Minibinder design against steroid Delta-isomerase

The target is a steroid Delta-isomerase from Gammaproteobacteria.

Target sequence: MGNARLALEASRLSGQYVEQGNKAAWLDLFADDACVQDPVGVSPLDPEGCGHTGKSAIANFWDTVIAAGDIDFTIVSSHPAGDECANVVKMVNTLAGGITMQLDMVVVYRANDLGKIVSLKAYWDFEAVQQQLS

Starting binder sequence: GSGGSSSERRRRRRRRRRRRAAFLIEYIEFQIKLMILSIRNLMEKLEELDDDDDDEEEKEEILREIEEVKKEYQARIERALKELREVMEE

Here is the predicted structure of the unmutated complex.
């Protein structure tokens, strides 16, 4: 089965810690040289499209993006294969004043032999989220 | 030698700078939009409250939340504006 089961377990914990606001536990899920692409590709959150690599960059992503609101993170389905797990996710982020943003996305997690996340790729479109607020 | 000509390296840096500036502007615009929407919703909640004694504490809390929202977004916008100025001066 490769590391697919480890990726599945890490992905579930990732969602739980994000909902709980537990930054320390969330960061501990990642390998030291892990890369987070959220969203995947070039965007205002990642102008070079290279991802957030290493624990320092991933911690900054938490502080500036994840911590900005109150996140409801629902895994709709999980699809482990190889050393990865792809989750279909519905996320609702609630900001001050009751402003809500909904992301329907796929998040793919890859785990190493120690069960640490080495790659997280979240597939969503920044412009589509912006348009929700028009 | 190193890769690429000096002319090609200058073109790559200029394109990256322009892309980064464009995304910083887009990020700032998004933060302003969120701030305006959040404050508008909080002001609507404030307007819905009665003037009786039971509502005064709630009104004060909403007013405090509006000030906190302004400070949070101002800080984000100021950071991003500083970064944009640095990009434009490179």
């Amino acid at each position: 089965m490769g590391n697919a089961r480890l990726a599945l377990e890490a992905s579930r914990l990732s969602g739980q810690y994000v909902e709980q606001g537990n930054k320390a536990a969330w960061l501990d899920l990642f390998a030291d040289d892990a890369c987070v692409q959220d969203p995947v590709g070039v965007s205002p959150l990642d102008p070079e499209g290279c991802g957030h690599t290493g624990k320092s960059a991933i911690a900054n992503f938490w502080d500036t993006v994840i911590a900005a609101g109150d996140i409801d993170f629902t895994i709709v389905s999980s699809h482990p294969a190889g050393d990865e797990c792809a989750n279909v996710v519905k996320m609702v982020n609630t900001l001050a004043g009751g402003i809500t943003m909904q992301l329907d996305m796929v998040v793919v997690y890859r785990a190493n032999d120690l069960g640490k996340i080495v790659s997280l790729k979240a597939y969503w479109d920044f412009e589509a989220v912006q348009q929700q607020l028009s | 030698g190193s890769g690429g000509s000096s002319s090609e390296r200058r073109r790559r840096r200029r394109r990256r700078r322009r892309r980064r500036a464009a995304f910083l502007i887009e990020y700032i615009e998004f933060q302003i939009k969120l701030m305006i929407l959040s404050i508008r919703n909080l002001m609507e909640k404030l307007e819905e409250l009665d003037d009786d004694d039971d509502d005064e504490e709630e009104k004060e809390e909403i007013l405090r939340e509006i000030e906190e929202v302004k400070k949070e977004y101002q800080a984000r916008i100021e950071r991003a504006l500083k970064e944009l100025r640095e990009v434009m001066e490179e």

All structures and binding effects described here are computed, not measured.

1. Tyr27Gln replaces a ring on the binder's first helix that rests against target Leu45. The model expects binding to fall, and the starting design remains the baseline. The variant has no reliable bound position, but polar glutamine is plausibly a poorer cover for leucine than an aromatic ring.

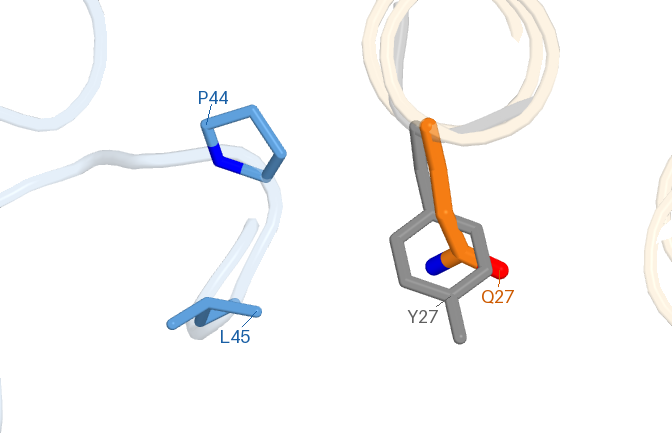
Tyr27Gln beside target Pro44 and Leu45, with the old side chain gray, the new one orange and target residues blue. Here and below, any dashes link polar atoms that lie close in one sampled model; some don't hold up in repeat predictions, and the text doesn't count them.

2. Leu34Phe enlarges a first-helix side chain lying against target Leu95 and Leu133. This variant is predicted to underperform the baseline by a wide margin and is dropped. It cannot be placed with confidence, possibly because the rigid ring needs more room than these leucines allow.

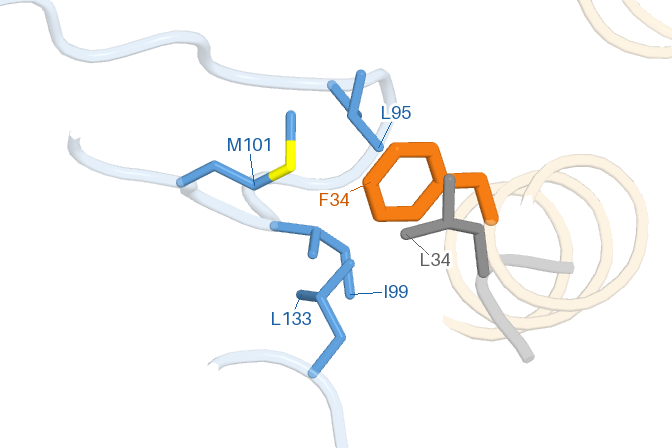
Leu34Phe with target Leu95, Ile99, Met101 and Leu133.

3. Arg19Gln and Leu24Ile both lie on the first helix, where Arg19 grazes target Val42 and Leu24 makes no lasting contact. After these replacements the binder is predicted to bind tighter, and both enter the baseline. Ile24 now meets target Pro47, while Gln19 has no stable partner. The added nonpolar contact may explain the gain, though neither change is tested alone.

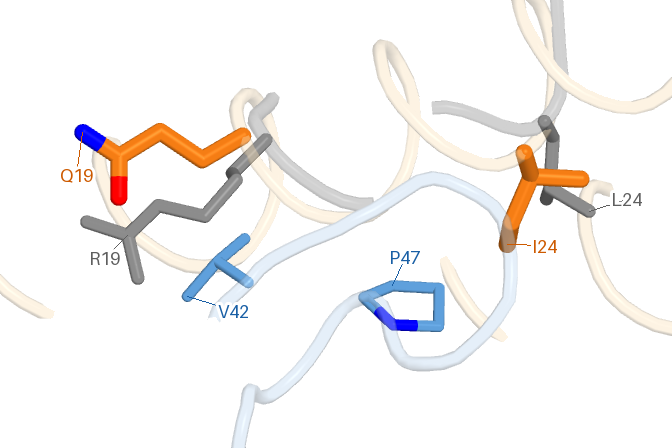
Arg19Gln and Leu24Ile with target Val42 and Pro47.

4. Glu26Lys reverses the charge of a first-helix residue resting on target Pro44, and Glu65Ala shortens a second-helix residue that skims target Ala96 and Gly97. Bearing both, the binder has about the same predicted strength, so neither is kept. Lys26 stays on Pro44 and forms a salt bridge with target Glu127, while Ala65 loses touch. The bridge may be worth little in competition with water.

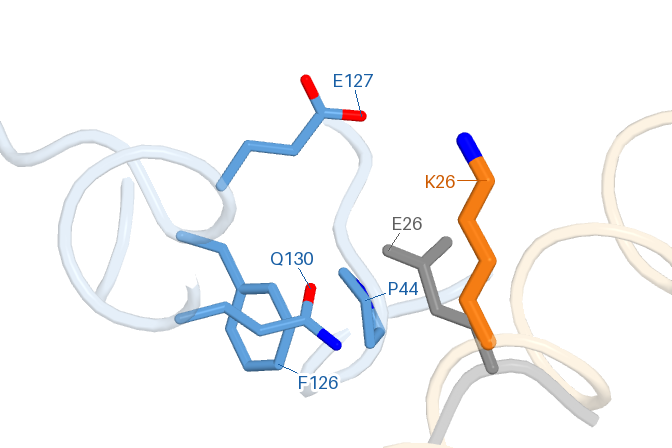
Glu26Lys with target Pro44, Phe126, Glu127 and Gln130.

5. Glu26Leu alters the residue on target Pro44, and Phe30Ile removes a first-helix ring lying against target Phe126, Gln130 and Leu133. Swapped into the baseline, the pair severely impairs predicted binding and is discarded. No dependable arrangement of the complex emerges. Isoleucine may cover that patch less well than a flat ring, but Leu26 could share the responsibility.

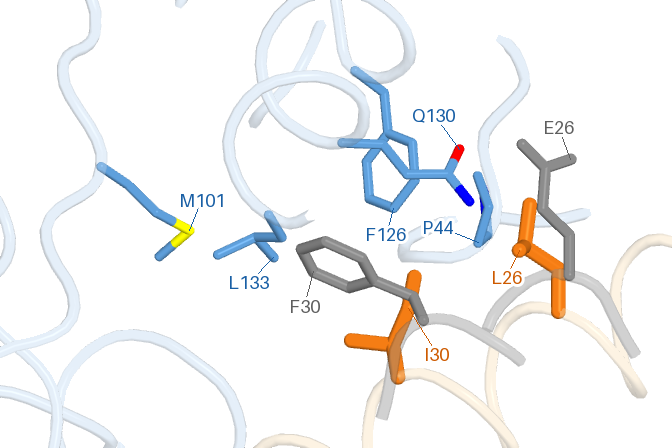
Phe30Ile and Glu26Leu with target Pro44, Met101, Phe126, Gln130 and Leu133.

6. Phe23Glu puts an acid in place of a first-helix ring that lies along the target loop at Val42, Ser43, Pro44 and Pro47. The computed verdict is improvement, and Glu23 joins the baseline. It touches the same loop residues, and binder Gln19 now reaches Val42. The contacts do not fully explain the gain; perhaps glutamate's methylene groups supply enough packing while its charge stays in water.

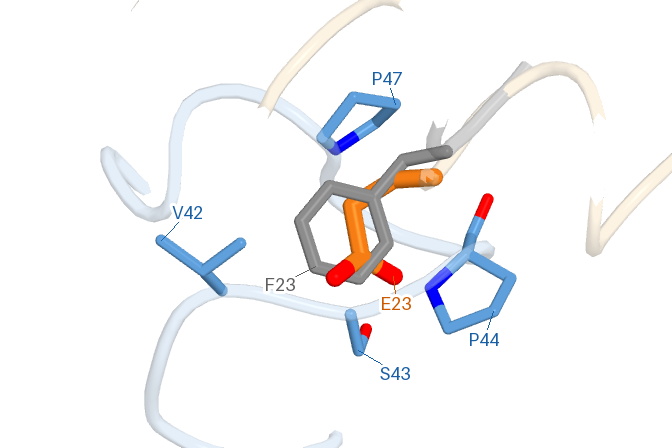
Phe23Glu with target Val42, Ser43, Pro44 and Pro47.

7. Gln19Arg, Glu23Leu and Arg79Lys come together. Gln19 rests on target Val42, Glu23 follows the Val42 to Pro47 loop, and second-helix Arg79 brushes target Thr64. The model expects binding to hold roughly level, and the baseline stands. Leu23 keeps the loop contacts, Arg19 leaves Val42, and Lys79 only grazes target Asn60. Binder Arg20 and Ile24 both lose target Pro47. Position 23 therefore seems not to require a charge, although the accompanying changes could mask an effect.

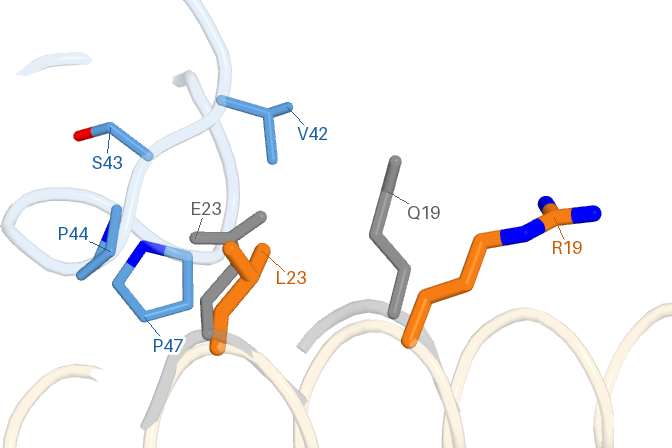
Glu23Leu and Gln19Arg with target Val42, Ser43, Pro44 and Pro47.

8. Glu26Leu, at the contact with target Pro44, is paired with Ser38Asn, where the first-helix serine hydrogen bonds to the backbone of target Ala96. The variant falls far short of the baseline in predicted binding and is set aside. Its placement is uncertain. Asparagine may be too large for the serine's close approach to the backbone, but Leu26 appears in variant 5 too and may itself be costly.

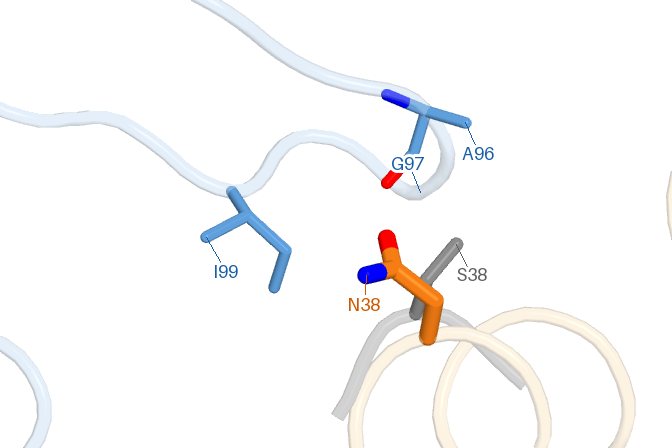
Ser38Asn, laid onto the earlier design's pose, with target Ala96, Gly97 and Ile99.

9. Arg16Lys and Asp51Arg change first-helix residues that have no persistent target contact in the baseline. After both replacements the binder is expected to bind much as before, and neither is retained. The new side chains also stay clear of the target, which probably explains why even a charge reversal matters so little.

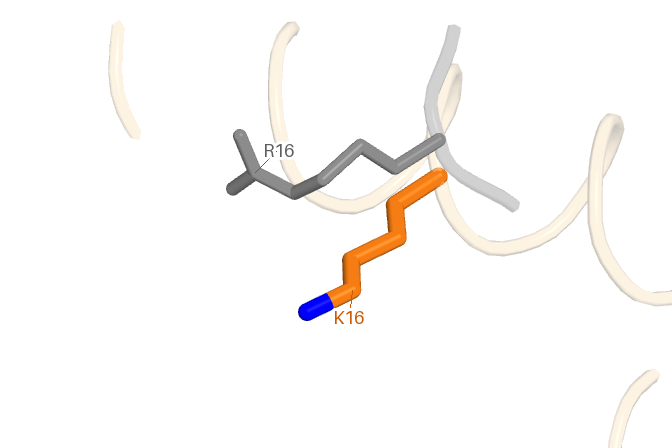
Arg16Lys, with no target residue close enough to be drawn.

10. Lys33Trp replaces a first-helix lysine that lies against target Leu133 and hydrogen bonds to its backbone. With tryptophan here, the binder is predicted to bind far less strongly, so Lys33 stays. The model finds no convincing docking. A bulky indole may crowd the target's C-terminal end, and it probably cannot reproduce the hydrogen bond made by the flexible lysine.

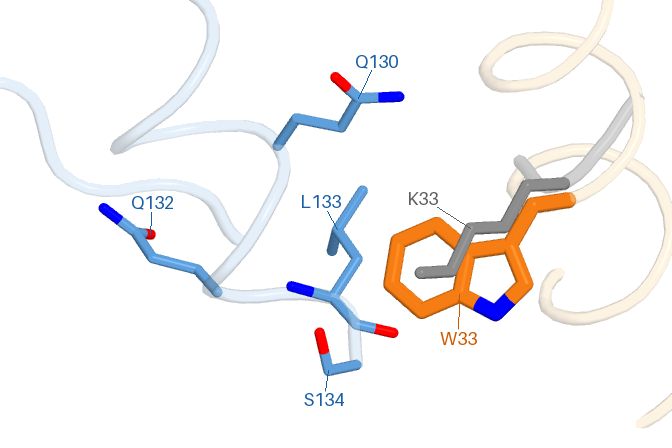
Lys33Trp, laid onto the earlier design's pose, with target Gln130, Gln132, Leu133 and Ser134.

11. Tyr27Ala removes the ring that now covers target Pro44 and Leu45. This change sharply impairs modelled binding, and it is not carried forward. Ala27 retains Pro44 but no longer reaches Leu45. Elsewhere, binder Phe30 picks up target Met101 and binder Asn41 stops packing against target Gly97. Together with variant 1, this suggests that Leu45 needs a large, mostly nonpolar partner.

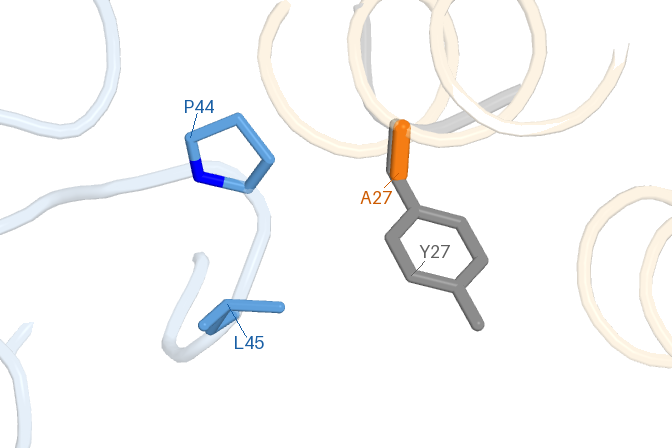
Tyr27Ala with target Pro44 and Leu45.

12. Gln19Gly, Phe30Met and Tyr73Leu are combined. Gln19 touches target Val42, Phe30 sits against target Phe126, Gln130 and Leu133, and second-helix Tyr73 lightly meets target Leu95. The predicted verdict is a large impairment, leaving the baseline unchanged. Met30 keeps the ring's partners, while Gly19 and Leu73 have no steady ones. Flexible methionine may fit less snugly, and glycine may weaken the helix, but their effects cannot be separated.

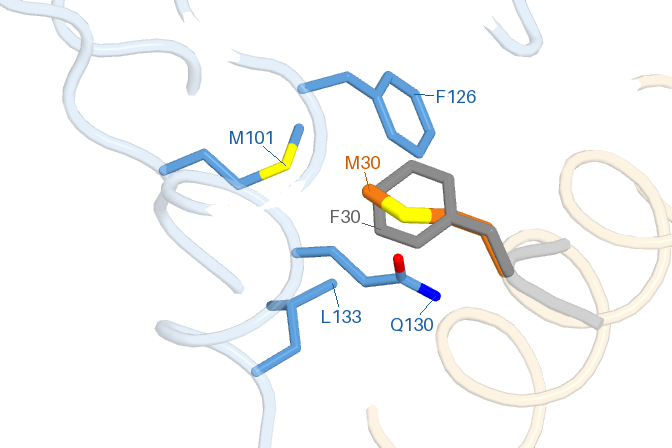
Phe30Met with target Met101, Phe126, Gln130 and Leu133.

13. Arg20Ile replaces a first-helix arginine that touches target Pro47 and Glu48, forming a salt bridge with the latter. Phe30Gly removes the ring from target Phe126, Gln130 and Leu133. The model expects binding to fall steeply, and both are rejected. No trustworthy complex is obtained. Losing the ring, losing the charge pair and placing glycine within a helix are all plausible causes.

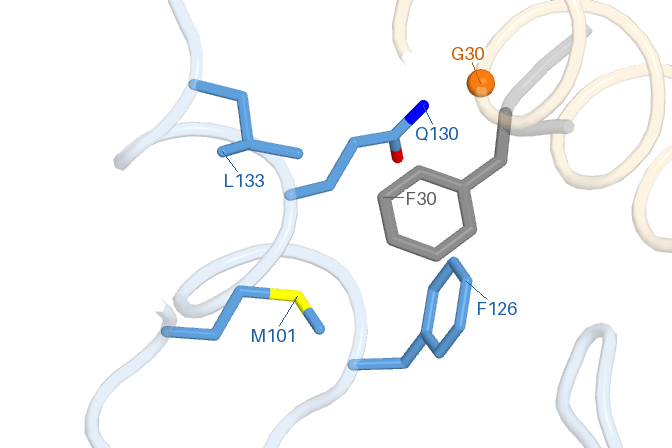
Phe30Gly, laid onto the earlier design's pose, with target Met101, Phe126, Gln130 and Leu133.

14. Glu67Ala trims a second-helix residue with no regular target contact. This variant roughly matches the baseline in predicted binding and is not adopted. Alanine makes no contact either and suits a helix, so there is presumably little to gain or lose.

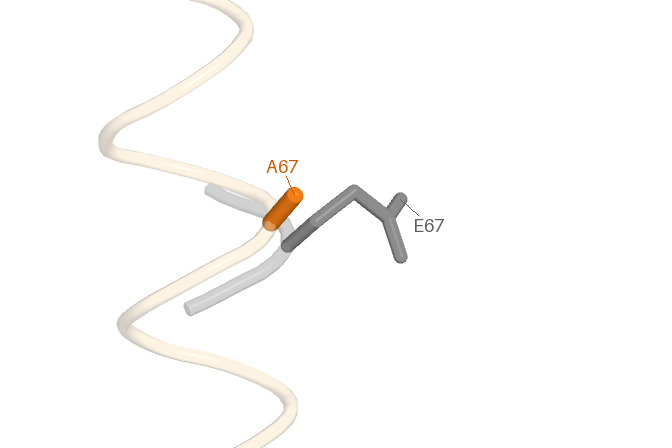
Glu67Ala, with no target residue near enough to show.

15. Glu23Ala, Glu26Ala and Leu34Ala shorten side chains that meet, respectively, the target's Val42 to Pro47 loop, its Pro44, and its Leu95 and Leu133. After these replacements the binder is predicted to bind more loosely, so the baseline is kept. Ala23 holds only Pro47, Ala26 stays on Pro44, and Ala34 hardly reaches its leucines. Binder Gln19 loses Val42. Binder Phe30, Leu37 and Ser38 gain packing on target Met101, Leu133 and Ala96 respectively, apparently too little to offset the lost surface.

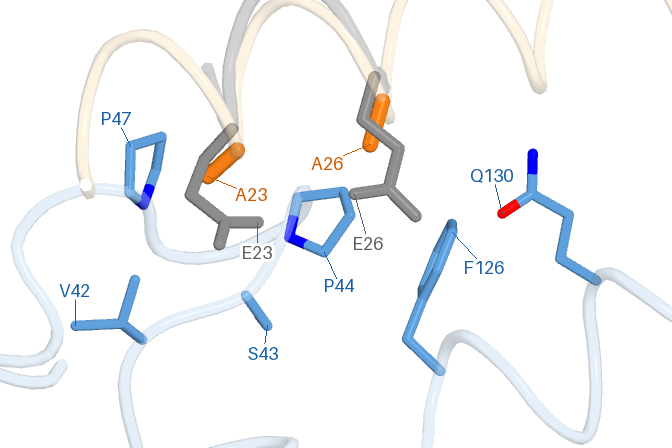
Glu23Ala and Glu26Ala with target Val42, Ser43, Pro44, Pro47, Phe126 and Gln130.

16. Glu26Trp changes the residue on target Pro44, while Glu72Phe and Arg76Leu alter the second helix, where Glu72 has no stable contact and Arg76 just reaches target Ala68. Bearing these replacements, the binder is predicted to bind more strongly, and all enter the baseline. Trp26 spans target Pro44, Phe126, Glu127 and Gln130, hydrogen bonding to Gln130. Phe72 settles on Ala68 and Leu76 on target Thr64. Binder Arg79 gains a hydrogen bond to target Asn60 and Ser38 adds packing on target Ala96, while Gln19 loses Val42 and Glu23 loses Pro44. Broader coverage by both helices probably explains the gain, with no replacement singled out.

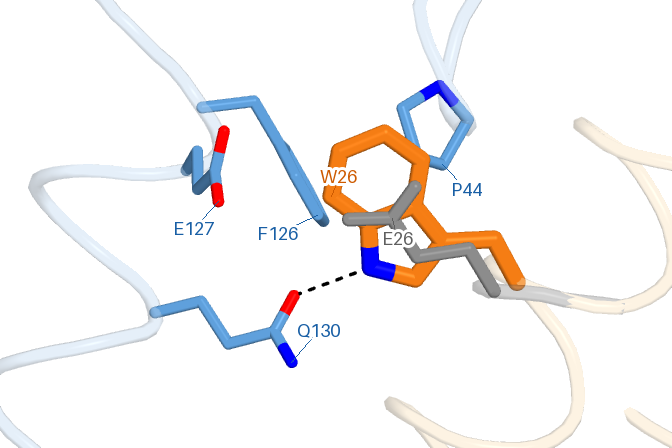
Glu26Trp with target Pro44, Phe126, Glu127 and Gln130.

Variant 16 is the best design overall, carrying Arg19Gln, Phe23Glu, Leu24Ile, Glu26Trp, Glu72Phe and Arg76Leu. Its predicted binding is far better than that of the starting design, and its interface is modelled with confidence.

Final binder sequence: GSGGSSSERRRRRRRRRRQRAAEIIWYIEFQIKLMILSIRNLMEKLEELDDDDDDEEEKEEILREIEEVKKFYQALIERALKELREVMEE

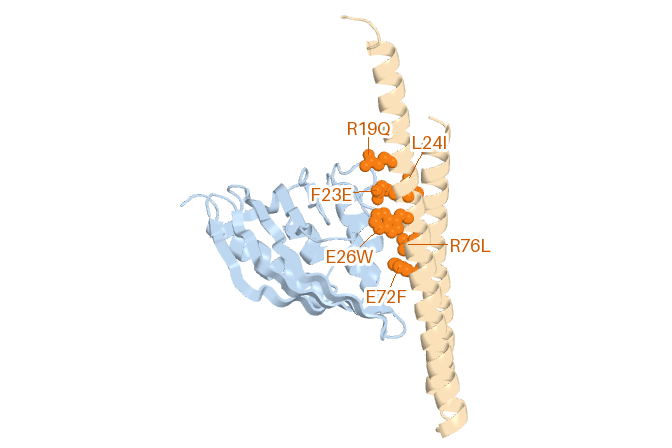
The whole final complex, with the target pale blue, the binder pale orange and side chains that differ from the start as orange spheres.

The predictions favor a first helix with an aromatic core: Tyr27 over target Pro44 and Leu45, Phe30 against target Phe126, Gln130 and Leu133, and Trp26 bridging the two patches. Further along, they favor medium-sized Leu34 on target Leu95 and slender Lys33 on Leu133. Binder Leu37 covers target Ile99, Leu42 meets target Gly97, and the small polar groups of Ser38 and Asn41 bond to the backbone of target Ala96 and Gly97.

At the target's Val42 to Pro47 loop, glutamate is preferred to phenylalanine at binder position 23, and leucine appears tolerable. Ile24 adds contact with Pro47, and Arg20 pairs with target Glu48. On the second helix, the best design uses nonpolar Phe72 and Leu76 against target Ala68 and Thr64, with Arg79 bonding to target Asn60.

The clearest things to avoid, as predicted for single replacements, are alanine or glutamine at binder position 27 and bulky rings at 33 or 34. Replacing Phe30, or introducing Leu26 or Asn38, also looks unfavorable, though only combinations support this. The changes tried away from the interface, at 16, 51 and 67, offer no predicted benefit.